A long, greasy protein surface with charges along its rim poses a chemical problem: a binder must cover the nonpolar side chains without stranding the charged ones away from water. Our target, a dehydrogenase from Desulfuribacillus stibiiarsenatis (possibly a single domain of it), offers such a surface. The binder is a helical miniprotein of 91 residues.

Target sequence: MLEIVEGTEDFTDLQVDFAKLFVGPDRLLAAPYGSVYLDGGRRVMGDSTMAALAFYDKIGLQMSKEQKELPDHIEVELEVMYFLLYKERTLRKEDNAELADAYLADIKEFLTEQIGAWVDAFVGDVEKEAEQEFYKLLADVTRTLIAEEKQRFLNKDLH

Starting binder: MEEEEDDDDEEEDLVLLLIRAIVLFFKFGKNGGGSKEKKKEFYYYFYAALKYYAENGDNFDKIPSLRRDFLRKFFKIDEEDLEDMFDRFFR

Backbone model:
């Protein structure tokens, strides 16, 4: 029997909580930018923001003009992570091991220096500040997902 | 014997699908446009997917095929949407 708890989540309440956590207009309770957690002072747009942009340039990615978010927004970093995983997997399936290994190195660097360096702090704020159980679950899943990718790609001798 | 659904990737990395769903969640949350009914449907299935992953996190790739079909069907952005997702970086 697969029953999802129904009527416990109000779509409006989820949207209200989303705005308080991530968008505004007031002070963001869990600002979704790497610089907030990495650069001290909890400010959007810092050295880590530029480091993310430099990483993208190094691996041949350029942010399009239609992209309105900063390079270290969680949405952007997850899109880059998807791209890297997709490319490594696709090239591996095509038996292009040399190029797949290049993307593997990029994945390792990204998980170490970018999203994986700050996501735990970000989702910790989400867990702490969210009123809706939905966001606490999102935080837990996001943390676990990134931790498992770190385990998968950063060798088993991490410790 | 075998399956004619041409579904040789049904055992593929569900992690990619979940990452995509999280990205879409942030995009929908910031965007006031679009169909309210589709957003509510997305949130419903996204919440189910989050619960499923949390309950099976160390064995996510062993989710029964019926539940994988559920996740894939709802979070499948067709190939055009995948390319649209990458346009933010390539052009």
């Amino acid at each position: 029997m697969l029953e999802i708890v129904e009527g416990t989540e109000d779509f409006t309440d989820l949207q209200v909580d989303f705005a308080k956590l991530f968008v505004g207009p007031d002070r963001l309770l869990a600002a979704p930018y790497g610089s907030v957690y990495l650069d001290g002072g909890r400010r959007v747009m810092g050295d880590s923001t530029m480091a993310a942009l430099a990483f993208y340039d190094k691996i041949g990615l350029q942010m399009s003009k239609e992209q309105k978010e900063l390079p270290d927004h969680i949405e952007v970093e997850l899109e880059v992570m998807y791209f890297l995983l997709y490319k490594e997997r696709t090239l591996r399936k095509e038996d292009n091991a040399e190029l797949a290994d290049a993307y593997l190195a990029d994945i390792k660097e990204f998980l170490t220096e970018q999203i994986g360096a700050w996501v735990d702090a970000f989702v910790g704020d989400v867990e702490k500040e969210a009123e809706q159980e939905f966001y606490k679950l999102l935080a837990d899943v996001t943390r676990t997902l990134i931790a498992e990718e770190k385990q998968r790609f950063l060798n088993k001798d991490l410790h | 014997m075998e399956e004619e659904e041409d579904d040789d990737d049904e055992e593929e990395d569900l992690v990619l699908l979940l990452i995509r769903a999280i990205v879409l969640f942030f995009k929908f949350g910031k965007n006031g446009g679009g169909s309210k009914e589709k957003k509510k449907e997305f949130y419903y299935y996204f919440y189910a997917a989050l619960k499923y992953y949390a309950e099976n996190g160390d064995n996510f790739d062993k989710i029964p095929s019926l539940r994988r079909d559920f996740l894939r069907k709802f979070f499948k952005i067709d190939e055009e949407d995948l390319e649209d997702m990458f346009d933010r970086f390539f052009r």

Every structure and outcome here is a model's prediction, untested by experiment. At the start, the binder's first two helices lie across the target's phenylalanines and leucines, with salt bridges at the edges. Each round mutates the current lead, the best design so far. Mutated residues always belong to the binder, and the partners they touch belong to the target.

## Round 1: position 50

We change leucine 50 to isoleucine in helix 2, where it rests against target Phe134, Leu137, Leu138 and Val141. Binding is predicted to be impaired, so the starting design stays. Ile50 loses Phe134, probably because branching nearer the backbone gives it the wrong shape to reach that ring.

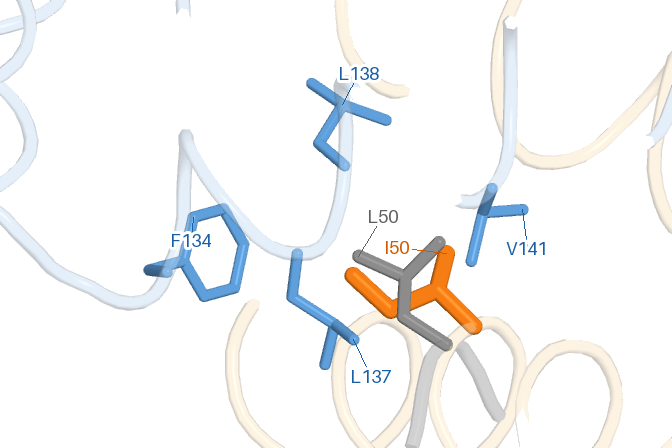
Leucine 50 to isoleucine beside Phe134, Leu137, Leu138 and Val141, with the old side chain gray, the new one orange and target residues blue. Only one of the repeated predictions is pictured each time, with dashes for its possible hydrogen bonds; the text follows the consensus of the predictions, so the two can differ.

## Round 2: positions 16, 25 and 48

The mutations are leucine 16 to tyrosine, phenylalanine 25 to leucine and alanine 48 to isoleucine. In helix 1, Leu16 touches target Tyr82 and Leu85, and Phe25 touches Phe18, Phe134, Tyr135 and Leu138. Ala48 grazes Ile4.

Compared with the current lead, the set produces equivalent modelled binding and is dropped. Tyr16 adds Arg89 and a hydrogen bond to the Leu85 backbone, Leu25 loses Tyr135 and Leu138, and Ile48 finds no lasting partner. Gains and losses may cancel.

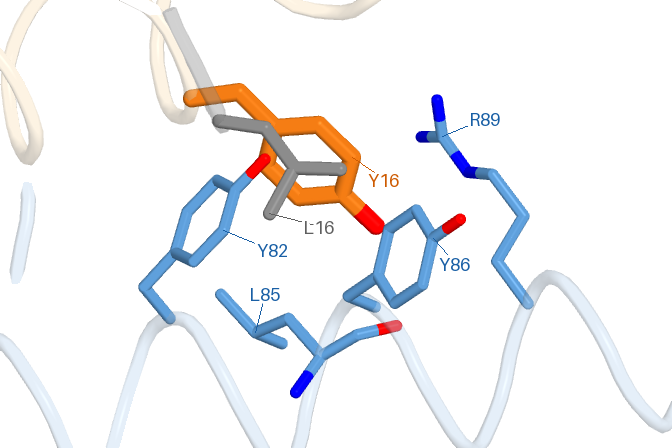
Leucine 16 to tyrosine, with target Tyr82, Leu85, Tyr86 and Arg89.

## Round 3: positions 16, 19 and 57

We try leucine 16 to glutamate, isoleucine 19 to leucine and glycine 57 to arginine. Leu16 lies against target Tyr82 and Leu85, and Ile19 against Leu78, Met81, Tyr82 and Leu145. Gly57, in helix 2, has no regular partner.

The variant's predicted affinity probably rises, and it becomes the current lead. Glu16 forms a salt bridge with Arg89 and a hydrogen bond to the Tyr86 backbone, while Leu19 retains only Met81 and Tyr82. Arg57 pairs with Asp140 and hydrogen-bonds to Thr144. The new polar links plausibly help, but no single mutation can take the credit.

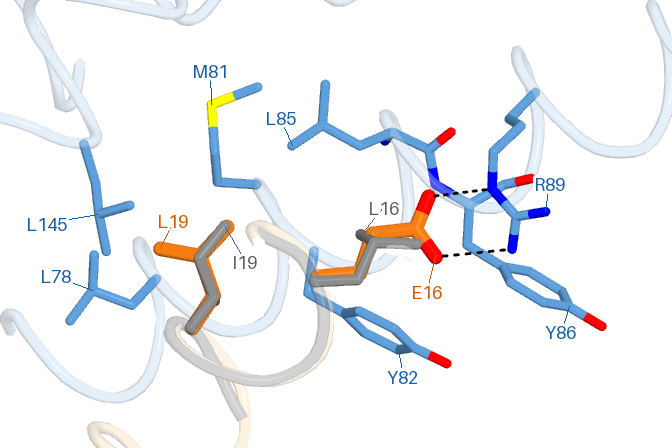
Leucine 16 to glutamate and isoleucine 19 to leucine, with target residues including Met81, Tyr82, Tyr86 and Arg89.

## Round 4: positions 30, 47 and 53

Next come lysine 30 to alanine, tyrosine 47 to phenylalanine and tyrosine 53 to isoleucine. Lys30 touches target Phe18 and pairs with Glu69 and Glu75. Tyr47 meets Thr8, Phe134 and Leu137 and hydrogen-bonds to Glu9, while Tyr53 covers Val141.

Predicted affinity drops sharply, and we keep the lead. The binder settles differently: Ala30 retains only Phe18, Phe47 only Phe134, and Ile53 nothing dependable. Removing a charge and a hydrogen bond together may loosen the rim.

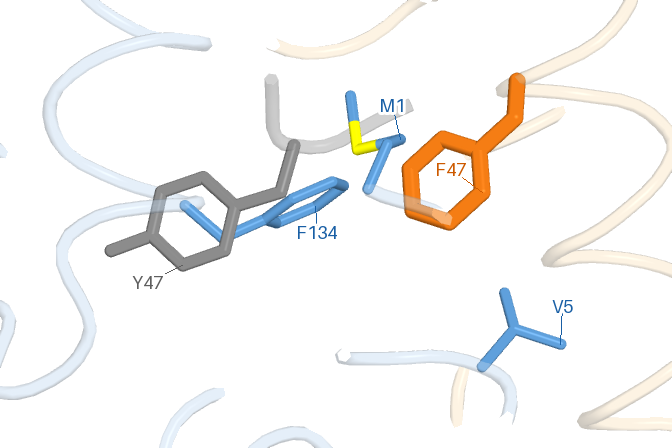
Tyrosine 47 to phenylalanine near target Met1, Val5 and Phe134, with the old binder overlaid on the new pose.

## Round 5: positions 25, 27 and 89

We change phenylalanine 25 to leucine, lysine 27 to proline and phenylalanine 89 to leucine. Phe25 sits among target Phe18, Phe134, Tyr135 and Leu138, and Lys27 pairs with Glu75. Phe89, in helix 4, touches Gln67 and Glu79 and bonds through its backbone to Ser64.

Our calculations indicate that the set disfavors complex formation, so it is discarded. Leu89 adds Glu75 and Val76, Leu25 again loses Tyr135 and Leu138, and Pro27 gives up the salt bridge. Proline also strains helices, making it a reasonable suspect.

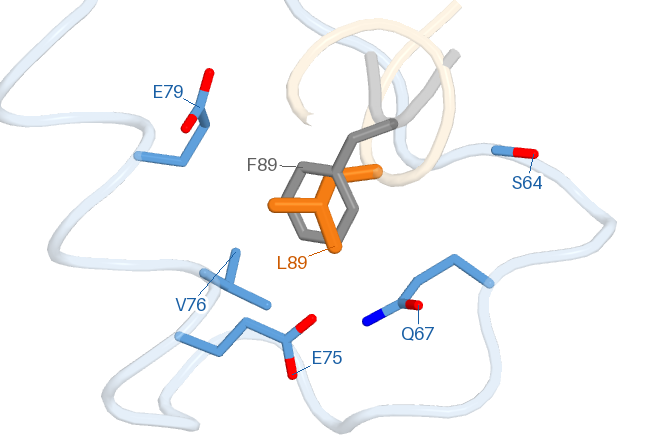
Phenylalanine 89 to leucine, with target Ser64, Gln67, Glu75, Val76 and Glu79.

## Round 6: position 50

We mutate leucine 50 to methionine, at the patch formed by target Phe134, Leu137, Leu138 and Val141. Binding is predicted to be preserved, and leucine stays. Met50 keeps the same partners, suggesting that a flexible, unbranched chain can reach Phe134 where isoleucine cannot.

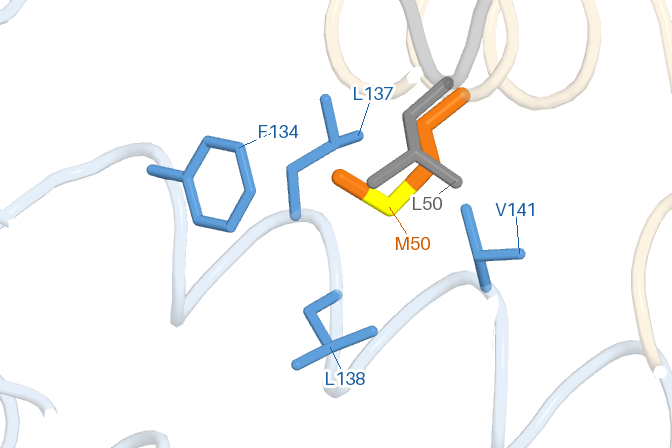
Leucine 50 to methionine, with target Phe134, Leu137, Leu138 and Val141.

## Round 7: position 43

The mutation is tyrosine 43 to aspartate, in helix 2 against target Phe11 and Leu14. It produces computed binding equivalent to the current lead's and is not kept. Asp43 still touches both residues. Tolerance of a charge suggests that this spot remains partly open to water.

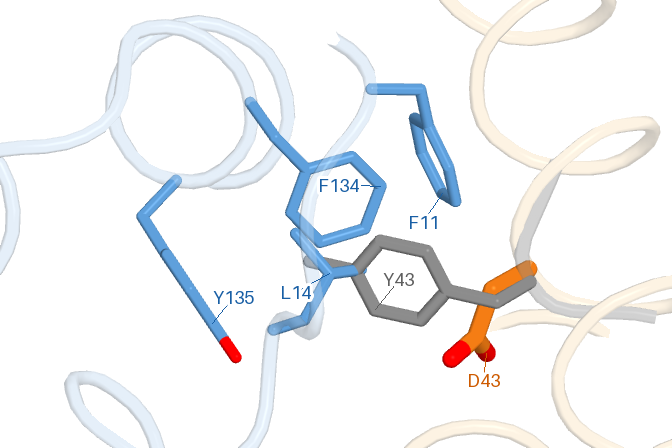
Tyrosine 43 to aspartate, with target Phe11, Leu14, Phe134 and Tyr135.

## Round 8: position 91

We change arginine 91 to methionine at the binder's C-terminus, which only brushes target Ser64. Predicted affinity probably stays level, and the lead stands. Met91 holds no lasting contact, so this end appears to contribute little.

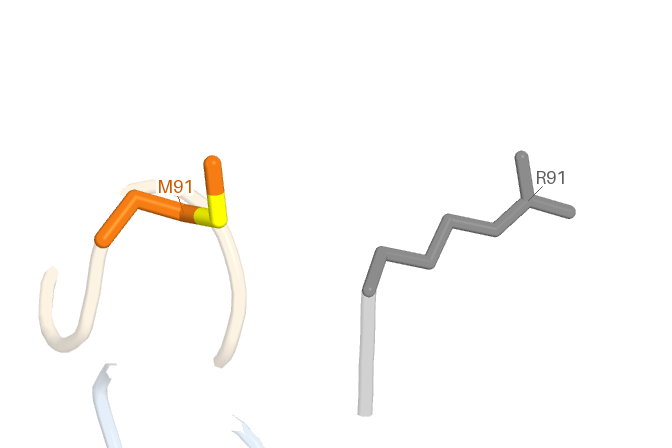
Arginine 91 to methionine, with the old binder overlaid on the new pose and no target residue near enough to draw.

## Round 9: position 43

Changing tyrosine 43 to alanine removes the ring lying against target Phe11 and Leu14. The affinity prediction comes back flat, and tyrosine stays. Ala43 touches only Phe11, so the ring seems dispensable.

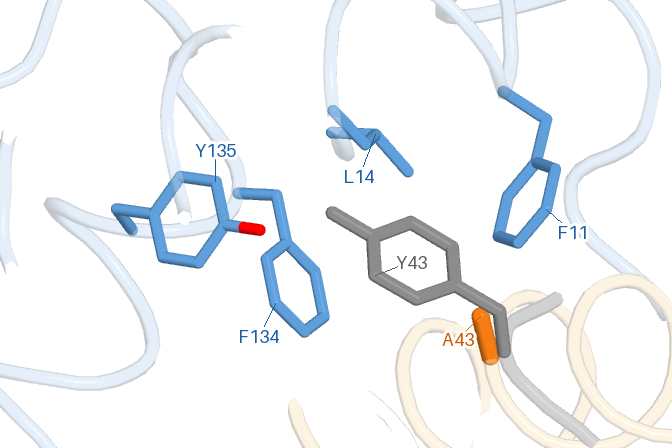
Tyrosine 43 to alanine, with target Phe11, Leu14, Phe134 and Tyr135.

## Round 10: position 46

We mutate phenylalanine 46 to alanine in helix 2, where it meets target Phe134 and Leu138. Our calculations indicate that this disfavors the complex, and we retain the lead. Ala46 loses Leu138, and a methyl group probably leaves a gap in the nonpolar core.

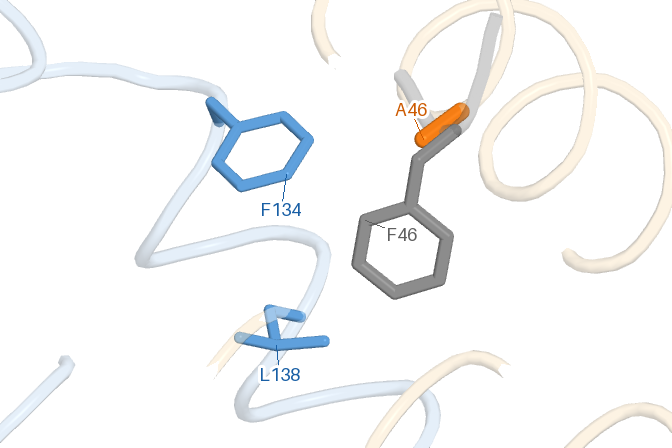
Phenylalanine 46 to alanine, with target Phe134 and Leu138.

## Round 11: position 16

We change glutamate 16 to arginine. Glu16 touches target Tyr82, Leu85 and Tyr86, hydrogen-bonds to the Tyr86 backbone and pairs with Arg89.

Binding is predicted to be improved, and this variant becomes the current lead. Arg16 lies against Tyr82 and Tyr86, close to the like charge of Arg89, which now pairs with binder Asp9. The contacts do not fully explain the gain. Arginine may suit the aromatic rings, and may ease repulsion within the binder's very acidic N-terminal stretch.

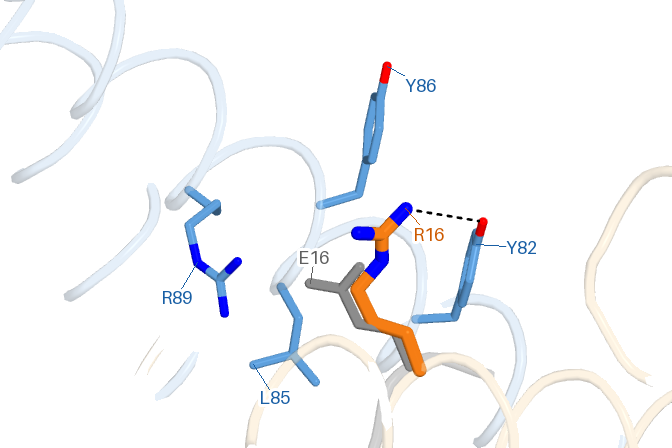
Glutamate 16 to arginine, with target Tyr82, Leu85, Tyr86 and Arg89.

## Round 12: positions 19, 47 and 73

We try leucine 19 to glutamine, tyrosine 47 to phenylalanine and lysine 73 to tyrosine. Leu19 touches target Tyr82, Tyr47 bonds to Glu9 while covering Phe134 and Leu137, and Lys73 grazes Leu2.

Compared with the current lead, the set produces far looser modelled binding and is dropped. Gln19 only skims a largely nonpolar pocket, Phe47 loses the hydrogen bond, and Tyr73 has no regular partner. Phe47 also appears in round 4, but that same bond disappears harmlessly in round 6, so the blame is uncertain.

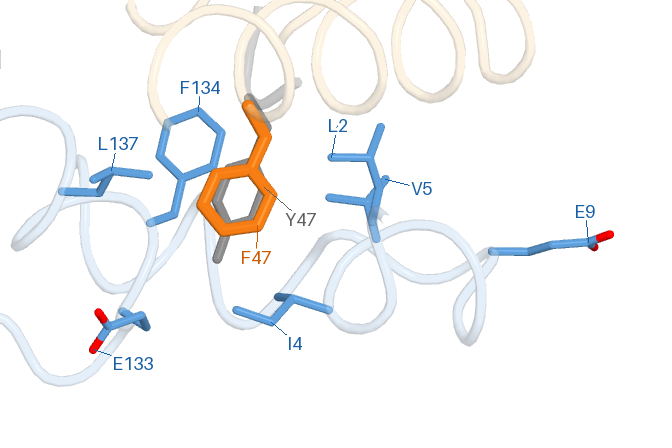
Tyrosine 47 to phenylalanine, with target residues including Glu9, Phe134 and Leu137.

## Round 13: positions 25, 40 and 57

The mutations are phenylalanine 25 to asparagine, lysine 40 to arginine and arginine 57 to glutamate. Phe25 meets target Phe18, Phe134, Tyr135 and Leu138, Lys40 touches Phe11, and Arg57 holds Asp140 and Thr144.

Predicted affinity probably sinks below that of the lead, which we keep. The binder repositions: Arg40 still touches Phe11, Asn25 loses Phe18 and Tyr135, and Glu57 disengages. An amide among hydrophobic residues and an acid near Asp140 are both plausible costs.

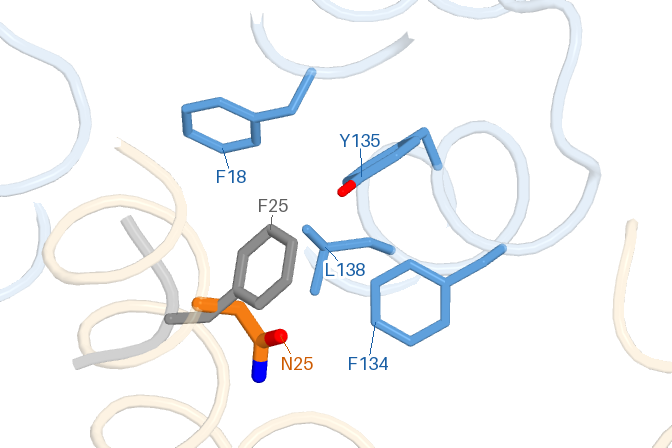
Phenylalanine 25 to asparagine, with target Phe18, Phe134, Tyr135 and Leu138.

## Round 14: positions 16, 26 and 74

We change arginine 16 to methionine, phenylalanine 26 to leucine and phenylalanine 74 to lysine. Arg16 touches target Tyr82 and Tyr86, Phe26 nestles among Phe18, Phe22 and Ile74, and Phe74, in helix 3, meets Leu2.

Computed affinity goes down, and the set is discarded. Met16 adds Leu85, Leu26 trades Phe22 and Ile74 for Glu75, and Lys74 lets go of Leu2. Losing either ring could account for the result.

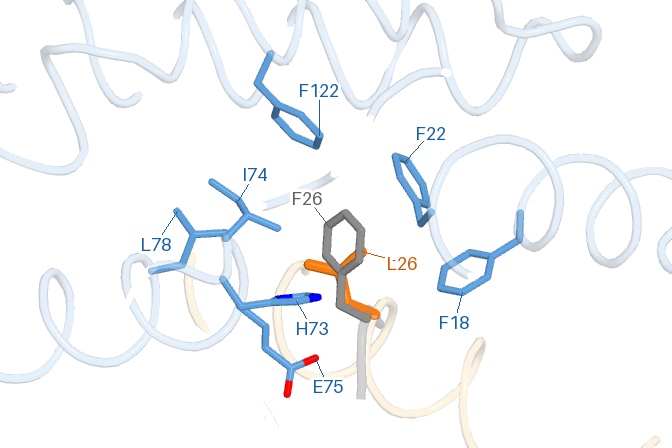
Phenylalanine 26 to leucine, with target residues including Phe18, Phe22, Ile74 and Glu75.

## Round 15: positions 8, 13 and 74

Here we have aspartate 8 to asparagine, aspartate 13 to alanine and phenylalanine 74 to glutamate. Asp8 brushes target Arg89, Asp13 forms a salt bridge with it, and Phe74 touches Leu2.

Our calculations indicate that the set disfavors complex formation, so the lead stands. Asn8 and Ala13 leave Arg89, and Glu74 merely grazes Met1. The cost may come from fewer acids near Arg89, the missing ring, or both.

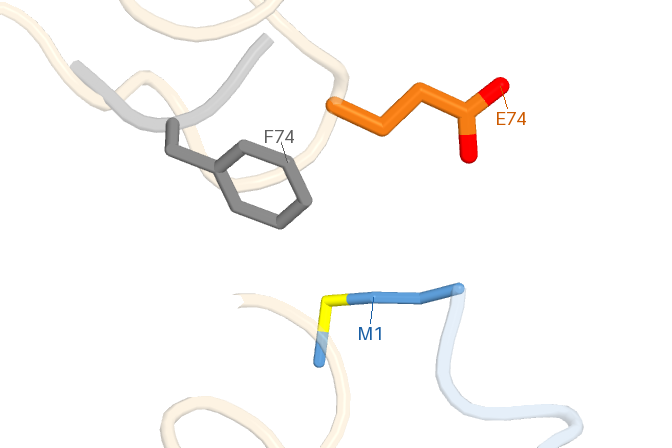
Phenylalanine 74 to glutamate near target Met1, with the old binder overlaid on the new pose.

## Round 16: positions 11, 19 and 54

We try glutamate 11 to glycine, leucine 19 to phenylalanine and alanine 54 to isoleucine. Glu11 skims target Arg152, Leu19 touches Tyr82, and Ala54 lightly meets Leu137, Asp140 and Val141.

Binding is predicted to be impaired, and we keep the lead. Gly11 disengages, Ile54 presses more firmly on its neighbors, and Phe19 exchanges Tyr82 for Leu78, Met81, Leu85, Leu145, Ile146 and Glu149. More contact need not mean better fit: the added bulk may crowd the interface, and glycine may weaken helix 1.

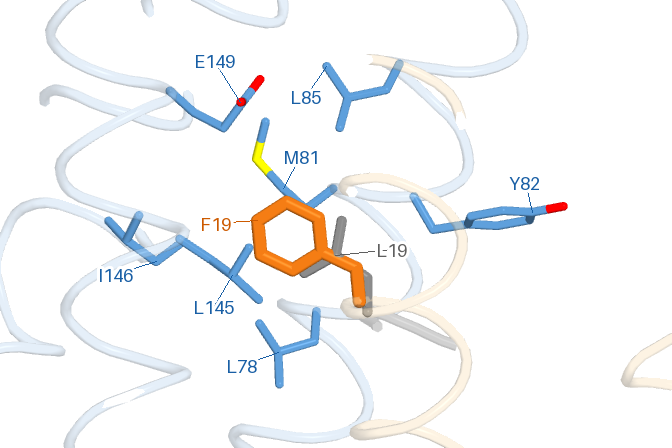
Leucine 19 to phenylalanine, with target residues including Leu78, Met81, Tyr82, Leu85 and Leu145.

## Round 17: position 43

We test tyrosine 43 to alanine in the current lead, where the ring touches target Phe11, Leu14 and Phe134. It produces equivalent predicted binding and is not kept. Ala43 retains only Phe11, again suggesting that the ring adds little.

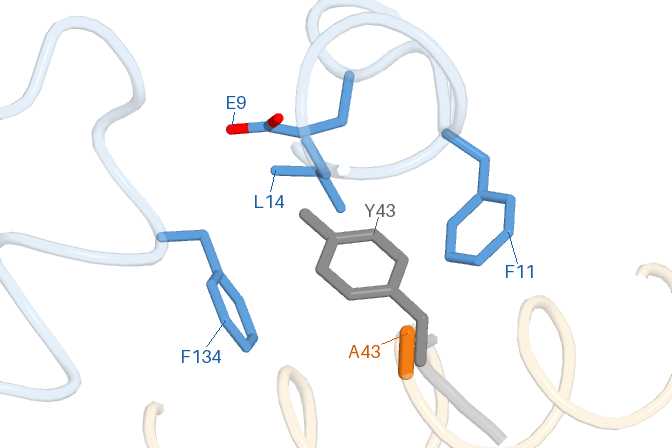
Tyrosine 43 to alanine, with target Glu9, Phe11, Leu14 and Phe134.

## Round 18: position 29

We change glycine 29 to methionine in helix 1, where it just grazes target Phe18. Predicted affinity probably stays level, and glycine remains. Met29 reaches Phe11, Leu14, Gln15 and Phe18, but binder Tyr44 and Tyr53 lose hydrogen bonds, perhaps offsetting the gain.

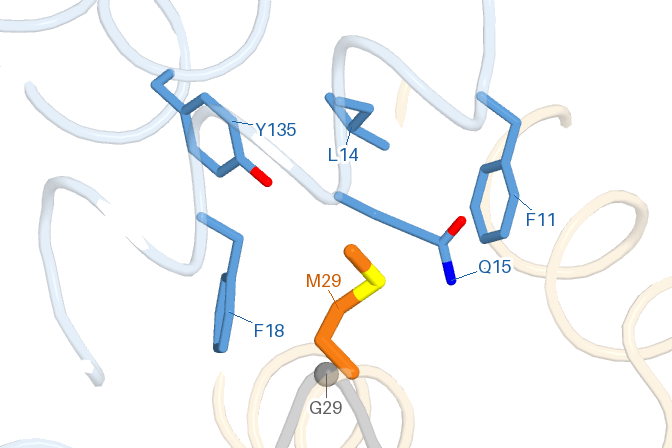
Glycine 29 to methionine, with target Phe11, Leu14, Gln15, Phe18 and Tyr135.

## What the target asks of a binder

The best design overall comes from round 11. It differs from the start by leucine 16 to arginine, isoleucine 19 to leucine and glycine 57 to arginine. It is predicted to bind better than the start, with a confidently modelled interface.

Final binder: MEEEEDDDDEEEDLVRLLLRAIVLFFKFGKNGGGSKEKKKEFYYYFYAALKYYAENRDNFDKIPSLRRDFLRKFFKIDEEDLEDMFDRFFR

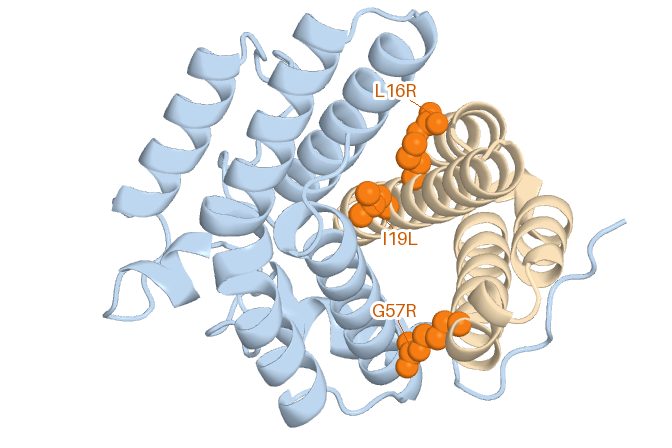
The final complex, with the target pale blue, the binder pale orange and side chains that differ from the start as orange spheres.

The predictions favor a well-fitted nonpolar core. The clearest evidence is on the target patch around Phe134 and Leu138, where binder position 46 prefers phenylalanine to alanine, and position 50 prefers leucine or methionine to isoleucine. Combined mutations suggest, less firmly, keeping binder Phe26, Tyr47 and Phe74, a medium-sized aliphatic residue at 19, and a hydrophobic one at 25.

At the rim, the predictions favor arginine over glutamate at binder position 16, against target Tyr82 and Tyr86. They are also consistent with complementary charges: binder acids near target Arg89, binder Lys27 and Lys30 facing the target's glutamates, and binder Arg57 beside target Asp140. Binder positions 29, 43 and 91 tolerate the substitutions tried.

What the predictions argue against is hollowing out the core and, more tentatively, putting polar groups into it, overfilling it, stripping the rim of salt bridges, or placing proline or glycine within the first helix.